# Mutating an antibody Fv against a RelE/ParE family toxin

The target is a type II toxin-antitoxin system RelE/ParE family toxin from Cyclobacteriaceae: MGKPEIIWDVKARNSLKKQIDHIKKDSLQAAEKIRDDIFDILDDLPANPLKFPSDKFKTDNDGNSRAFEKHGLRIAYLVSESYIKILRVRHVKQEPQQY

The starting Fv, with heavy and light chains each numbered sequentially: VH: QVQLQQSGAELVKPGASVKLSCKASGYTYNFLFIYWVKQRPGQGLEWIGEIDYYNGRTNFNEKFKSKATLTVDKSSSTAYMQLSSLTSEDSAVYYCTRTFLDEYWGQGTLVTVSA VL: DIQMTQSPASLSVSVGETVTITCRASENIDGNLAWYQQKQGKSPQLLVYAADNLDDGVPSRFSGSGSGTQYSLKINSLQSEDFGSYYCQHYSNDTSTFGGGTKLEIK

The two are predicted to dock like this:
Amino acid sequence: MGKPEIIWDVKARNSLKKQIDHIKKDSLQAAEKIRDDIFDILDDLPANPLKFPSDKFKTDNDGNSRAFEKHGLRIAYLVSESYIKILRVRHVKQEPQQY
Amino acid sequence: QVQLQQSGAELVKPGASVKLSCKASGYTYNFLFIYWVKQRPGQGLEWIGEIDYYNGRTNFNEKFKSKATLTVDKSSSTAYMQLSSLTSEDSAVYYCTRTFLDEYWGQGTLVTVSA
Amino acid sequence: DIQMTQSPASLSVSVGETVTITCRASENIDGNLAWYQQKQGKSPQLLVYAADNLDDGVPSRFSGSGSGTQYSLKINSLQSEDFGSYYCQHYSNDTSTFGGGTKLEIK
């Protein structure tokens, strides 16, 4: 069985772009650093999909909805046999929502 | 700074195949999508299909499923589109684009199909 | 594939006017819609993503709106550099489709 591949929910892609674009207004270098650091984490994630804690904002979580925080962003993902799906990206200062 | 350099203009005969290239320079992401767009002279944009740069999965507009084949070569940061069984309807400019977070477009490659 | 119906096909307007271009999807695309601008002889450029988010560097006179199957691009107080062609694009599933385009010409 191969490593699960990363796929992106469209809303998560839109949210990450919005966050990165906001940072770019102040510093292109900071935006690139944050982007690169997040993708470095995601590049390593298929080797150990359950590396980060269960997502406490997921209702009825069976342990496969996970999240990590980096540079003030919280990234939630779902682990499945063949894929890891990036579900949500939000700034940690934004009010969290159950889902 | 990401730039997309597309291969040069092609003049080809009906029934032939052509392989277009789209080379990225600058930093690349592991989770990039590359998609291709057709534009006939004086016409609008048509989405052909996409390839996930990291895992090679493809999705196509139904119209182009039997016309176009998409591949990537990660070692050279180059995406390719092969167009088969060319007809005059395939004469167009073809753009590649890298999307997801930042959107970058190639300069376009003119393909002219002429007997 | 989801069909995108864009209107109008062309507009002839003056600098300083406000225009609205519309796009209708054949099924719900849940706000997963982009707007592009294309100048003569140039590659398209992204203006709006996710229906109403301006791409980095896009002037605030552009705005997107809409939900479900109906979407609009509004350009307030047109500038001379805004003339060109405009396209909507959905990306709500594994495939994508462009609208037919709107040519914006100087009156």
């Amino acid at each position: 069985m191969g490593k699960p591949e990363i796929i992106w929910d469209v809303k998560a892609r839109n949210s990450l772009k919005k966050q990165i674009d906001h940072i770019k207004k102040d510093s292109l270098q900071a935006a690139e650093k944050i982007r690169d650091d997040i993708f470095d984490i995601l590049d390593d994630l298929p080797a150990n999909p359950l590396k980060f804690p269960s997502d406490k904002f997921k209702t009825d979580n069976d342990g496969n909805s996970r999240a990590f925080e980096k540079h003030g962003l919280r990234i939630a993902y779902l682990v499945s046999e063949s894929y890891i799906k990036i579900l949500r990206v939000r700034h940690v200062k934004q009010e969290p929502q159950q889902y | 700074q990401v730039q997309l350099q597309q291969s040069g203009a092609e003049l080809v005969k009906p029934g032939a195949s052509v392989k277009l290239s789209c080379k990225a320079s600058g930093y690349t992401y592991n989770f990039l999508f590359i998609y291709w767009v057709k534009q006939r002279p004086g016409q609008g944009l048509e989405w052909i299909g996409e390839i996930d740069y990291y895992n090679g999965r493809t999705n196509f507009n139904e119209k182009f499923k039997s016309k176009a084949t998409l591949t990537v070569d990660k070692s050279s940061s180059t995406a390719y589109m092969q167009l088969s069984s060319l007809t005059s309807e395939d004469s167009a400019v073809y753009y590649c684009t890298r999307t997801f977070l930042d959107e970058y477009w190639g300069q376009g490659t003119l393909v002219t199909v002429s007997a | 594939d989801i069909q995108m119906t864009q209107s109008p096909a062309s507009l002839s307007v003056s600098v300083g006017e406000t225009v609205t271009i519309t796009c209708r999807a054949s099924e719900n695309i849940d706000g997963n819609l982009a707007w592009y601008q294309q100048k003569q002889g140039k590659s398209p450029q992204l203006l709006v993503y996710a229906a109403d988010n301006l791409d980095d560097g896009v002037p605030s006179r552009f705005s997107g709106s809409g939900s479900g199957t109906q979407y609009s691009l509004k350009i307030n107080s047109l500038q001379s550099e805004d003339f060109g062609s405009y396209y909507c694009q959905h990306y709500s599933n594994d495939t994508s489709t462009f609208g037919g385009g709107t040519k914006l010409e100087i009156k």

Every structure and binding effect here is a computed prediction; nothing has been measured.

## Trial 1

Light Asn53Ser, in CDR-L2, would impair recognition of the target. True?

Result: Not true; predicted recognition improves greatly. Both asparagine and the smaller serine only graze the target's Lys18. Elsewhere, light Asn93 gains a hydrogen bond to the backbone of target Val10, but the contacts do not explain so large a gain. This variant becomes the parent, the best design so far, on which further mutations are made.

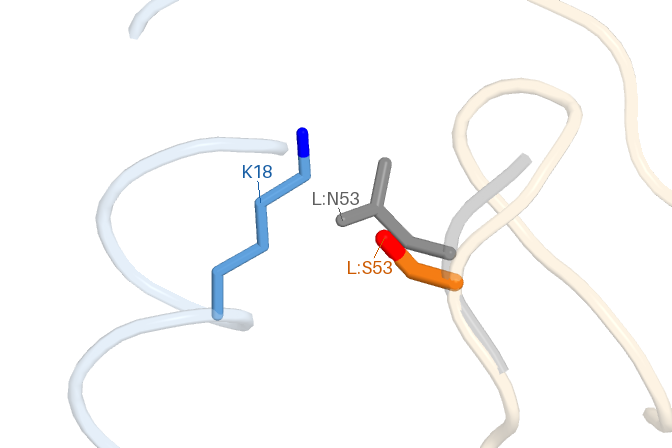
Light Asn53Ser beside target Lys18, with the old side chain gray, the new one orange and target residues blue. Only one of the repeated predictions is pictured each time, with dashes for its possible hydrogen bonds; the text goes by what most predictions agree on, which may be fewer bonds.

## Trial 2

Light Asn32Tyr, in CDR-L1, makes a better binder than the parent. Agree or disagree?

Result: Disagree; it is predicted to bind far worse. Asparagine rests against target Val10 and hydrogen-bonds to target Asn14. Tyrosine instead lies against Asn14 and Lys18, without that bond. The pose shifts, and although new contacts form, heavy Phe100 leaves target Trp8 and heavy Leu101 leaves target Leu16. The small amide probably helps seat the Fv.

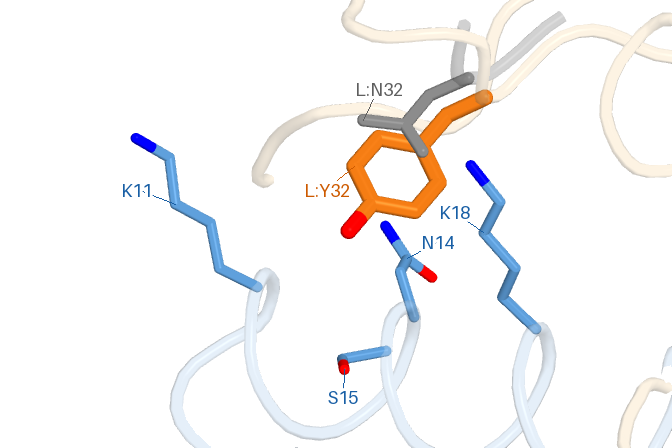
Light Asn32Tyr with target Lys11, Asn14, Ser15 and Lys18, the old binder overlaid on the new pose.

## Trial 3

Is light Asn32Ser expected to keep, gain or lose binding?

Result: It is likely to lose a great deal. Serine makes no lasting target contact, the pose again shifts, and heavy Leu101 loses its contact with target Leu16 and its backbone hydrogen bond to target Lys17. Being small and polar is evidently not enough; asparagine's reach to target Asn14 seems to matter.

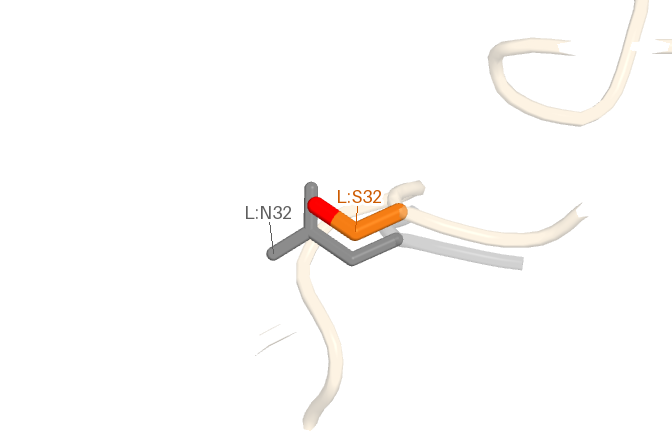
Light Asn32Ser, the old binder overlaid on the new pose, with no target residue near enough to draw.

## Trial 4

Is heavy Phe100Glu, in CDR-H3, something we would regret ordering?

Result: Probably; predicted binding gets worse. Phenylalanine sits against the target's Trp8, Arg13 and Phe39, whereas glutamate keeps only Phe39 and forms no salt bridge with Arg13. Light Asn32 also loses its bond to target Asn14. A flat ring likely suits these aromatic and arginine neighbours better than a flexible acid.

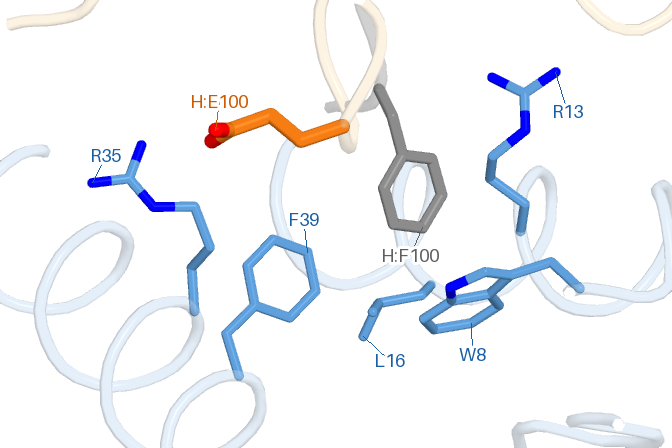
Heavy Phe100Glu with target Trp8, Arg13, Leu16, Arg35 and Phe39.

## Trial 5

Does heavy Tyr29Val, in CDR-H1, make the association less stable?

Result: No, predicted stability is about the same. Valine touches target Arg35 and Phe39 just as tyrosine does, so the ring and hydroxyl appear dispensable. With no gain, the parent keeps tyrosine.

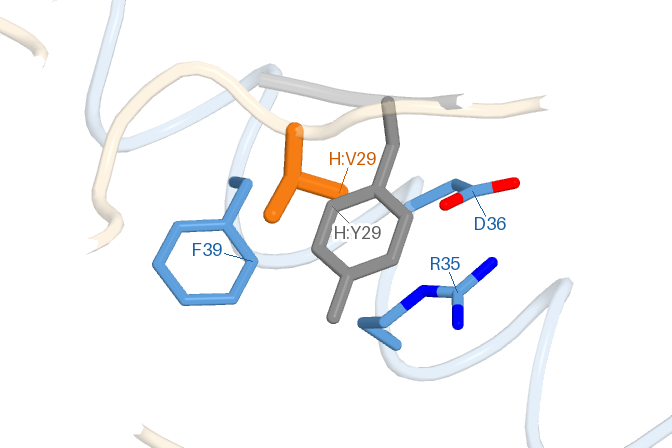
Heavy Tyr29Val with target Arg35, Asp36 and Phe39.

## Trial 6

Should we expect heavy Phe33Asp, in CDR-H1, to leave binding intact or change it?

Result: Expect it to stay essentially intact. Phenylalanine leans on target Trp8 and Arg13, and aspartate trades this for a salt bridge with Arg13. Heavy Thr28 and Asn55 add hydrogen bonds to target Asp36 and Glu5, respectively. The new polar contacts bring no net advantage, and the parent stands.

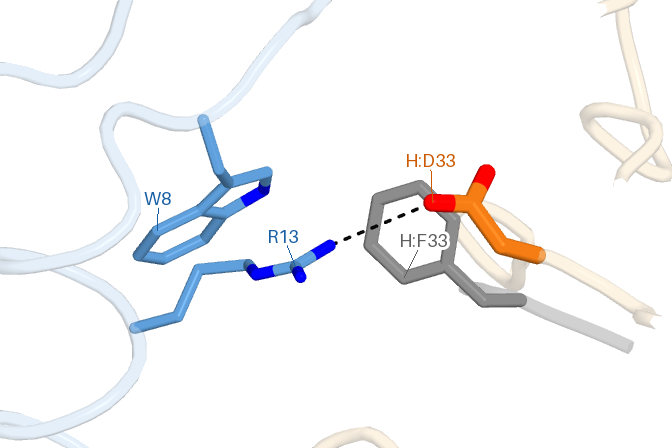
Heavy Phe33Asp with target Trp8 and Arg13.

## Trial 7

Heavy Phe33Gln would impair recognition of the target. True?

Result: Not true; predicted recognition stays steady. Glutamine replaces the ring's packing on target Trp8 and Arg13 with a hydrogen bond to Arg13. Neither a ring nor a charge seems necessary here, and the mutation is not kept.

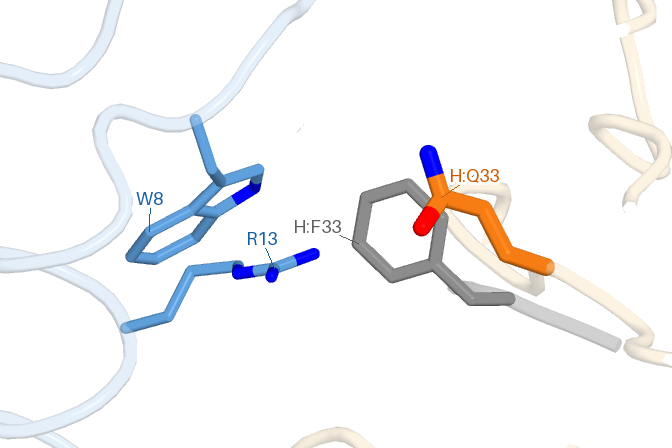
Heavy Phe33Gln with target Trp8 and Arg13.

## Trial 8

The heavy Phe100Ser variant is a better binder than the parent. Agree or disagree?

Result: Disagree; its predicted binding is far worse. Serine gives up target Trp8 and Phe39 and only brushes Arg13. A new salt bridge from heavy Asp102 to target Lys17 does not rescue it. As with glutamate, the missing ring is the likely cause.

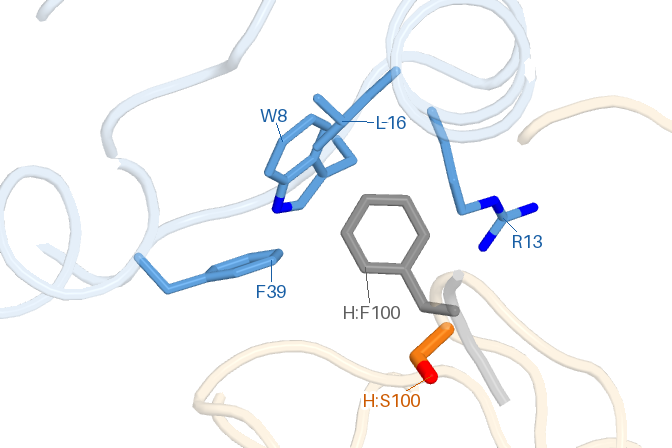
Heavy Phe100Ser with target Trp8, Arg13, Leu16 and Phe39.

## Trial 9

Would light Asp30Tyr, in CDR-L1, be expected to keep, gain or lose binding?

Result: It is likely to lose binding. Aspartate holds target Lys11 through a salt bridge and a backbone hydrogen bond, while tyrosine finds no stable partner. Light Asn93 also loses its bond to the backbone of target Val10. The lysine apparently favors an opposite charge over a larger neutral surface.

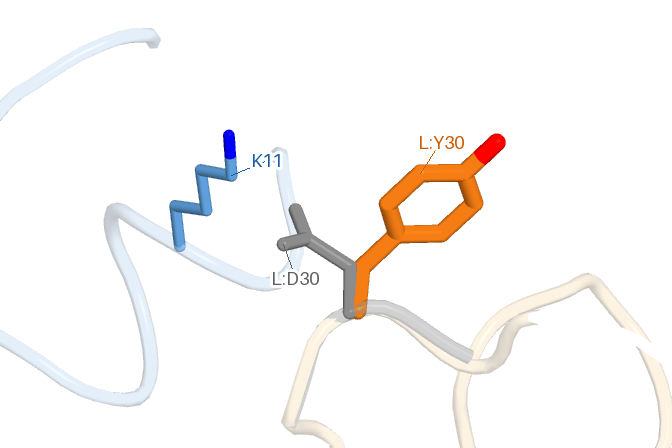
Light Asp30Tyr with target Lys11.

## Trial 10

Would we regret ordering heavy Phe33Met?

Result: Not really; predicted binding is about unchanged. Methionine loses the packing on target Trp8 and Arg13 and makes no persistent contact in its place. This suggests that position 33 contributes little, and that aspartate and glutamine had little to compensate for. The parent keeps phenylalanine.

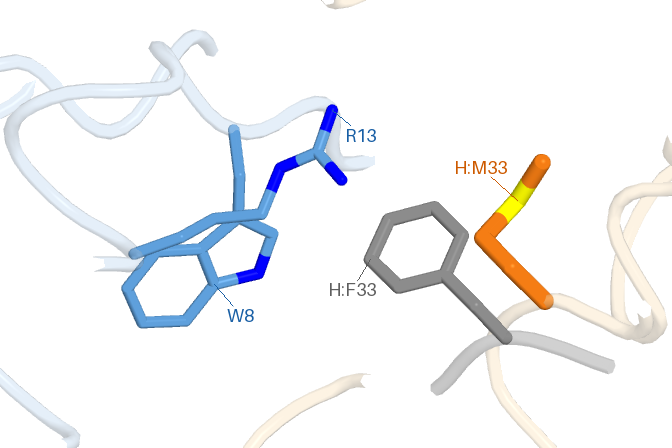
Heavy Phe33Met with target Trp8 and Arg13.

## Trial 11

Does heavy Asn30Phe, in CDR-H1, make the association less stable?

Result: No, computed stability is much the same. Asparagine skims target Phe39 and Asp43, and phenylalanine settles against Phe39. Pairing two rings is chemically reasonable, but it earns nothing evident here and is not carried forward.

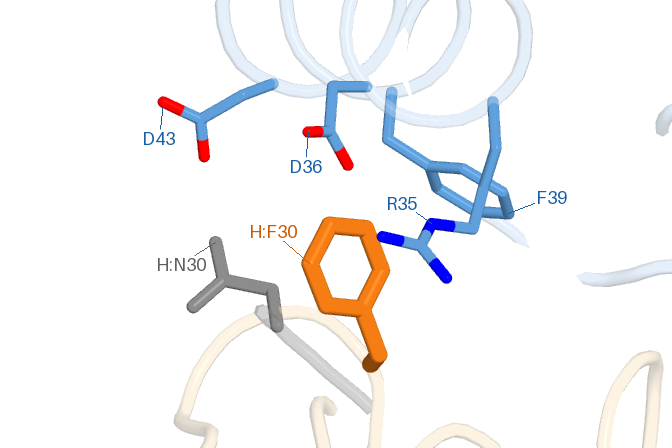
Heavy Asn30Phe with target Arg35, Asp36, Phe39 and Asp43.

## Trial 12

Should we expect heavy Tyr29Asp to leave binding intact or change it?

Result: Expect it to remain about intact. Aspartate drops tyrosine's contacts with target Arg35 and Phe39 and forms no salt bridge, while heavy Asn55 gains a hydrogen bond to target Glu5. Taken with valine, this suggests that packing at position 29 is optional. The parent is unchanged.

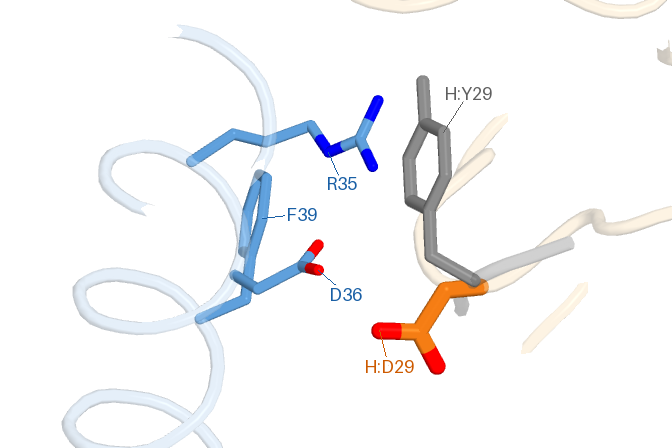
Heavy Tyr29Asp with target Arg35, Asp36 and Phe39.

## Trial 13

Heavy Thr99Ile, in CDR-H3, would impair recognition of the target. True?

Result: Not true; modelled recognition holds steady. Neither threonine nor isoleucine makes sustained contact with the target, so the added hydrophobic surface presumably goes unused. Threonine stays.

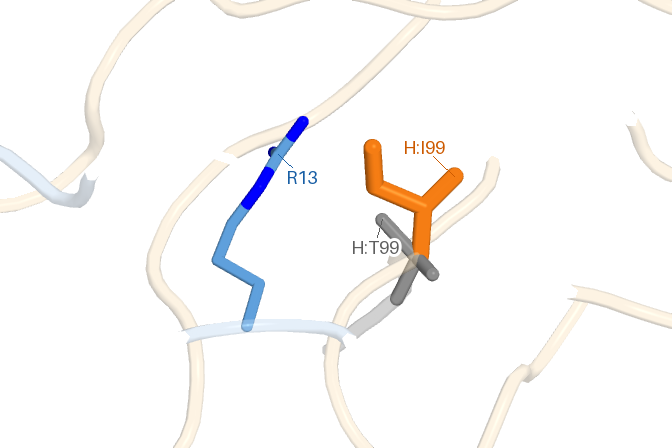
Heavy Thr99Ile with target Arg13.

## Trial 14

Heavy Glu103Phe, in CDR-H3, makes a better binder than the parent. Agree or disagree?

Result: Agree, it is predicted to bind better. Glutamate has no steady partner on the target, whereas phenylalanine lies against target Lys17. Heavy Tyr54 also gains contact with target Glu5. Lysine has a long hydrocarbon stem that a ring can cover, and removing an unused acid beside heavy Asp102 may help too. This variant becomes the parent, carrying both light Ser53 and heavy Phe103.

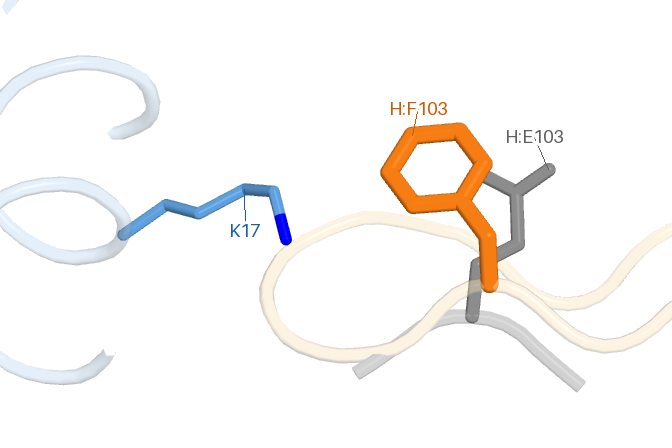
Heavy Glu103Phe with target Lys17.

## Trial 15

Is light Tyr49Glu, in the framework, expected to keep, gain or lose binding?

Result: It is likely to lose binding. Tyrosine spans target Lys17 and Lys18 and hydrogen-bonds to both the Lys18 backbone and Asp21. Glutamate still touches Lys17 and adds a salt bridge to it, but loses the rest and brings its negative charge close to Asp21. Salt bridges from heavy Asp102 to target Lys24 and from light Asp30 to target Lys11 also disappear. This mixed-charge patch seems better served by a neutral ring with a hydroxyl.

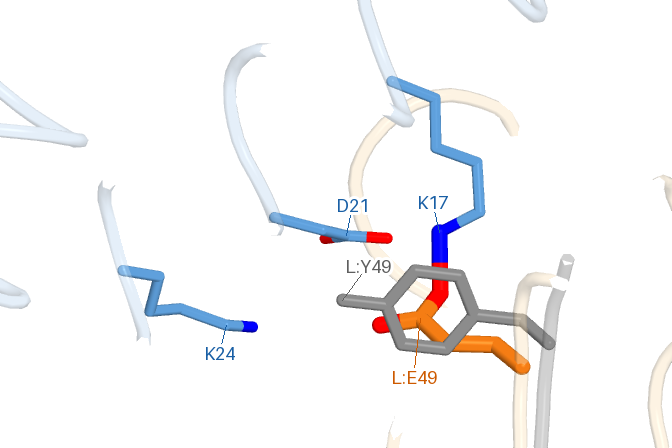
Light Tyr49Glu with target Lys17, Asp21 and Lys24, the old binder overlaid on the new pose.

## Trial 16

Is heavy Phe100Ile an order we would regret?

Result: Probably; predicted binding gets far worse. Isoleucine touches target Trp8 and Arg13, just as phenylalanine does in this parent, so its own contacts do not explain the drop. Elsewhere, new hydrogen bonds form, but heavy Phe33 leaves target Arg13 and heavy Tyr54 leaves target Glu5 and Ile6. Together, the glutamate, serine and isoleucine variants suggest that the ring's shape matters beyond hydrophobicity alone.

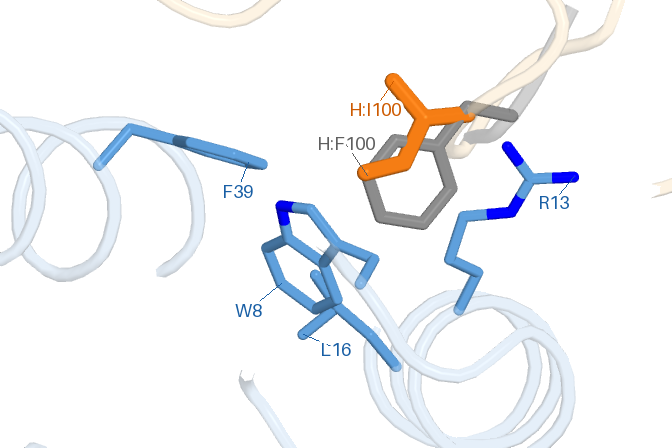
Heavy Phe100Ile with target Trp8, Arg13, Leu16 and Phe39.

## Trial 17

Does light Asn32Ser, now in the parent carrying heavy Phe103, make the association less stable?

Result: Yes, it is predicted to be far less stable. Serine only grazes target Val10 and Asn14, losing asparagine's packing and hydrogen bond. Heavy Phe33 loses contact with target Trp8, and heavy Tyr54 and Asn55 with target Glu5. The same outcome in both parents strengthens the case for asparagine.

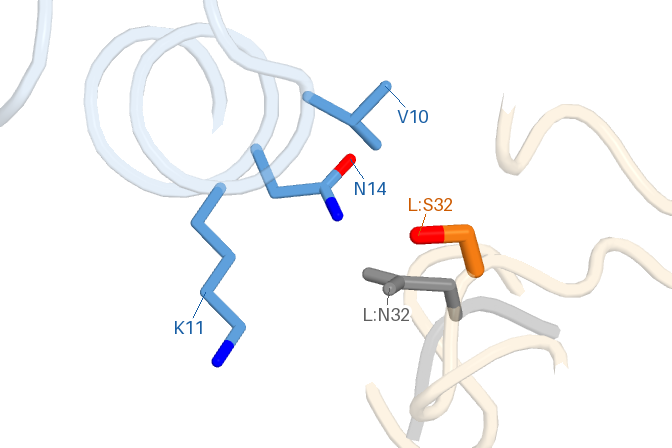
Light Asn32Ser with target Val10, Lys11 and Asn14.

## The best design and what the target wants

The best design overall comes from trial 14. It carries light Asn53Ser and heavy Glu103Phe, and is predicted to bind far better than the start, with a confidently modelled interface.

Its sequence: VH: QVQLQQSGAELVKPGASVKLSCKASGYTYNFLFIYWVKQRPGQGLEWIGEIDYYNGRTNFNEKFKSKATLTVDKSSSTAYMQLSSLTSEDSAVYYCTRTFLDFYWGQGTLVTVSA VL: DIQMTQSPASLSVSVGETVTITCRASENIDGNLAWYQQKQGKSPQLLVYAADSLDDGVPSRFSGSGSGTQYSLKINSLQSEDFGSYYCQHYSNDTSTFGGGTKLEIK

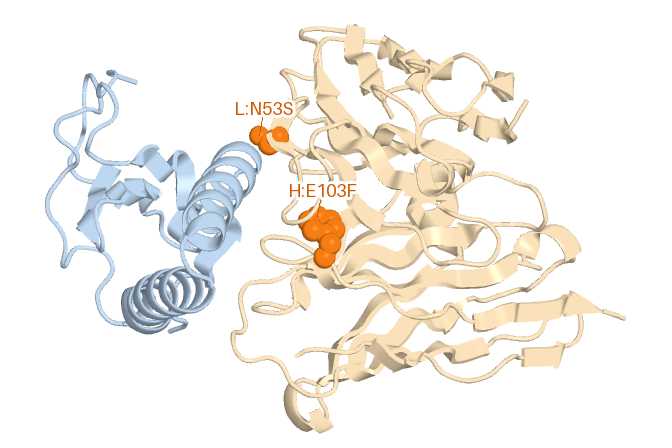
The final complex, with the target pale blue, the binder pale orange and the side chains changed from the start as orange spheres.

The predictions favor two residues most strongly: phenylalanine at heavy 100, against target Trp8 and Arg13, and asparagine at light 32, against target Val10 and Asn14. They also favor an acid at light 30 for target Lys11, tyrosine at light 49 for target Lys17, Lys18 and Asp21, and a ring at heavy 103 over target Lys17. Serine is preferred to asparagine at light 53, for unclear reasons.

Heavy Phe31 and Leu101 supply broad hydrophobic packing, heavy Arg57 pairs with target Glu5, and heavy Asp102 with target Lys24 and Arg35. None is mutated here, so their importance is only inferred. Heavy positions 29, 30, 33 and 99 tolerate the substitutions tried, without benefit.

The predictions argue against removing the ring at heavy 100, swapping light Asn32 for tyrosine or serine, giving up the charge at light 30, or putting an acid at light 49, near target Asp21. On this target, they favor preserving the close fit of these side chains over trading it for another salt bridge.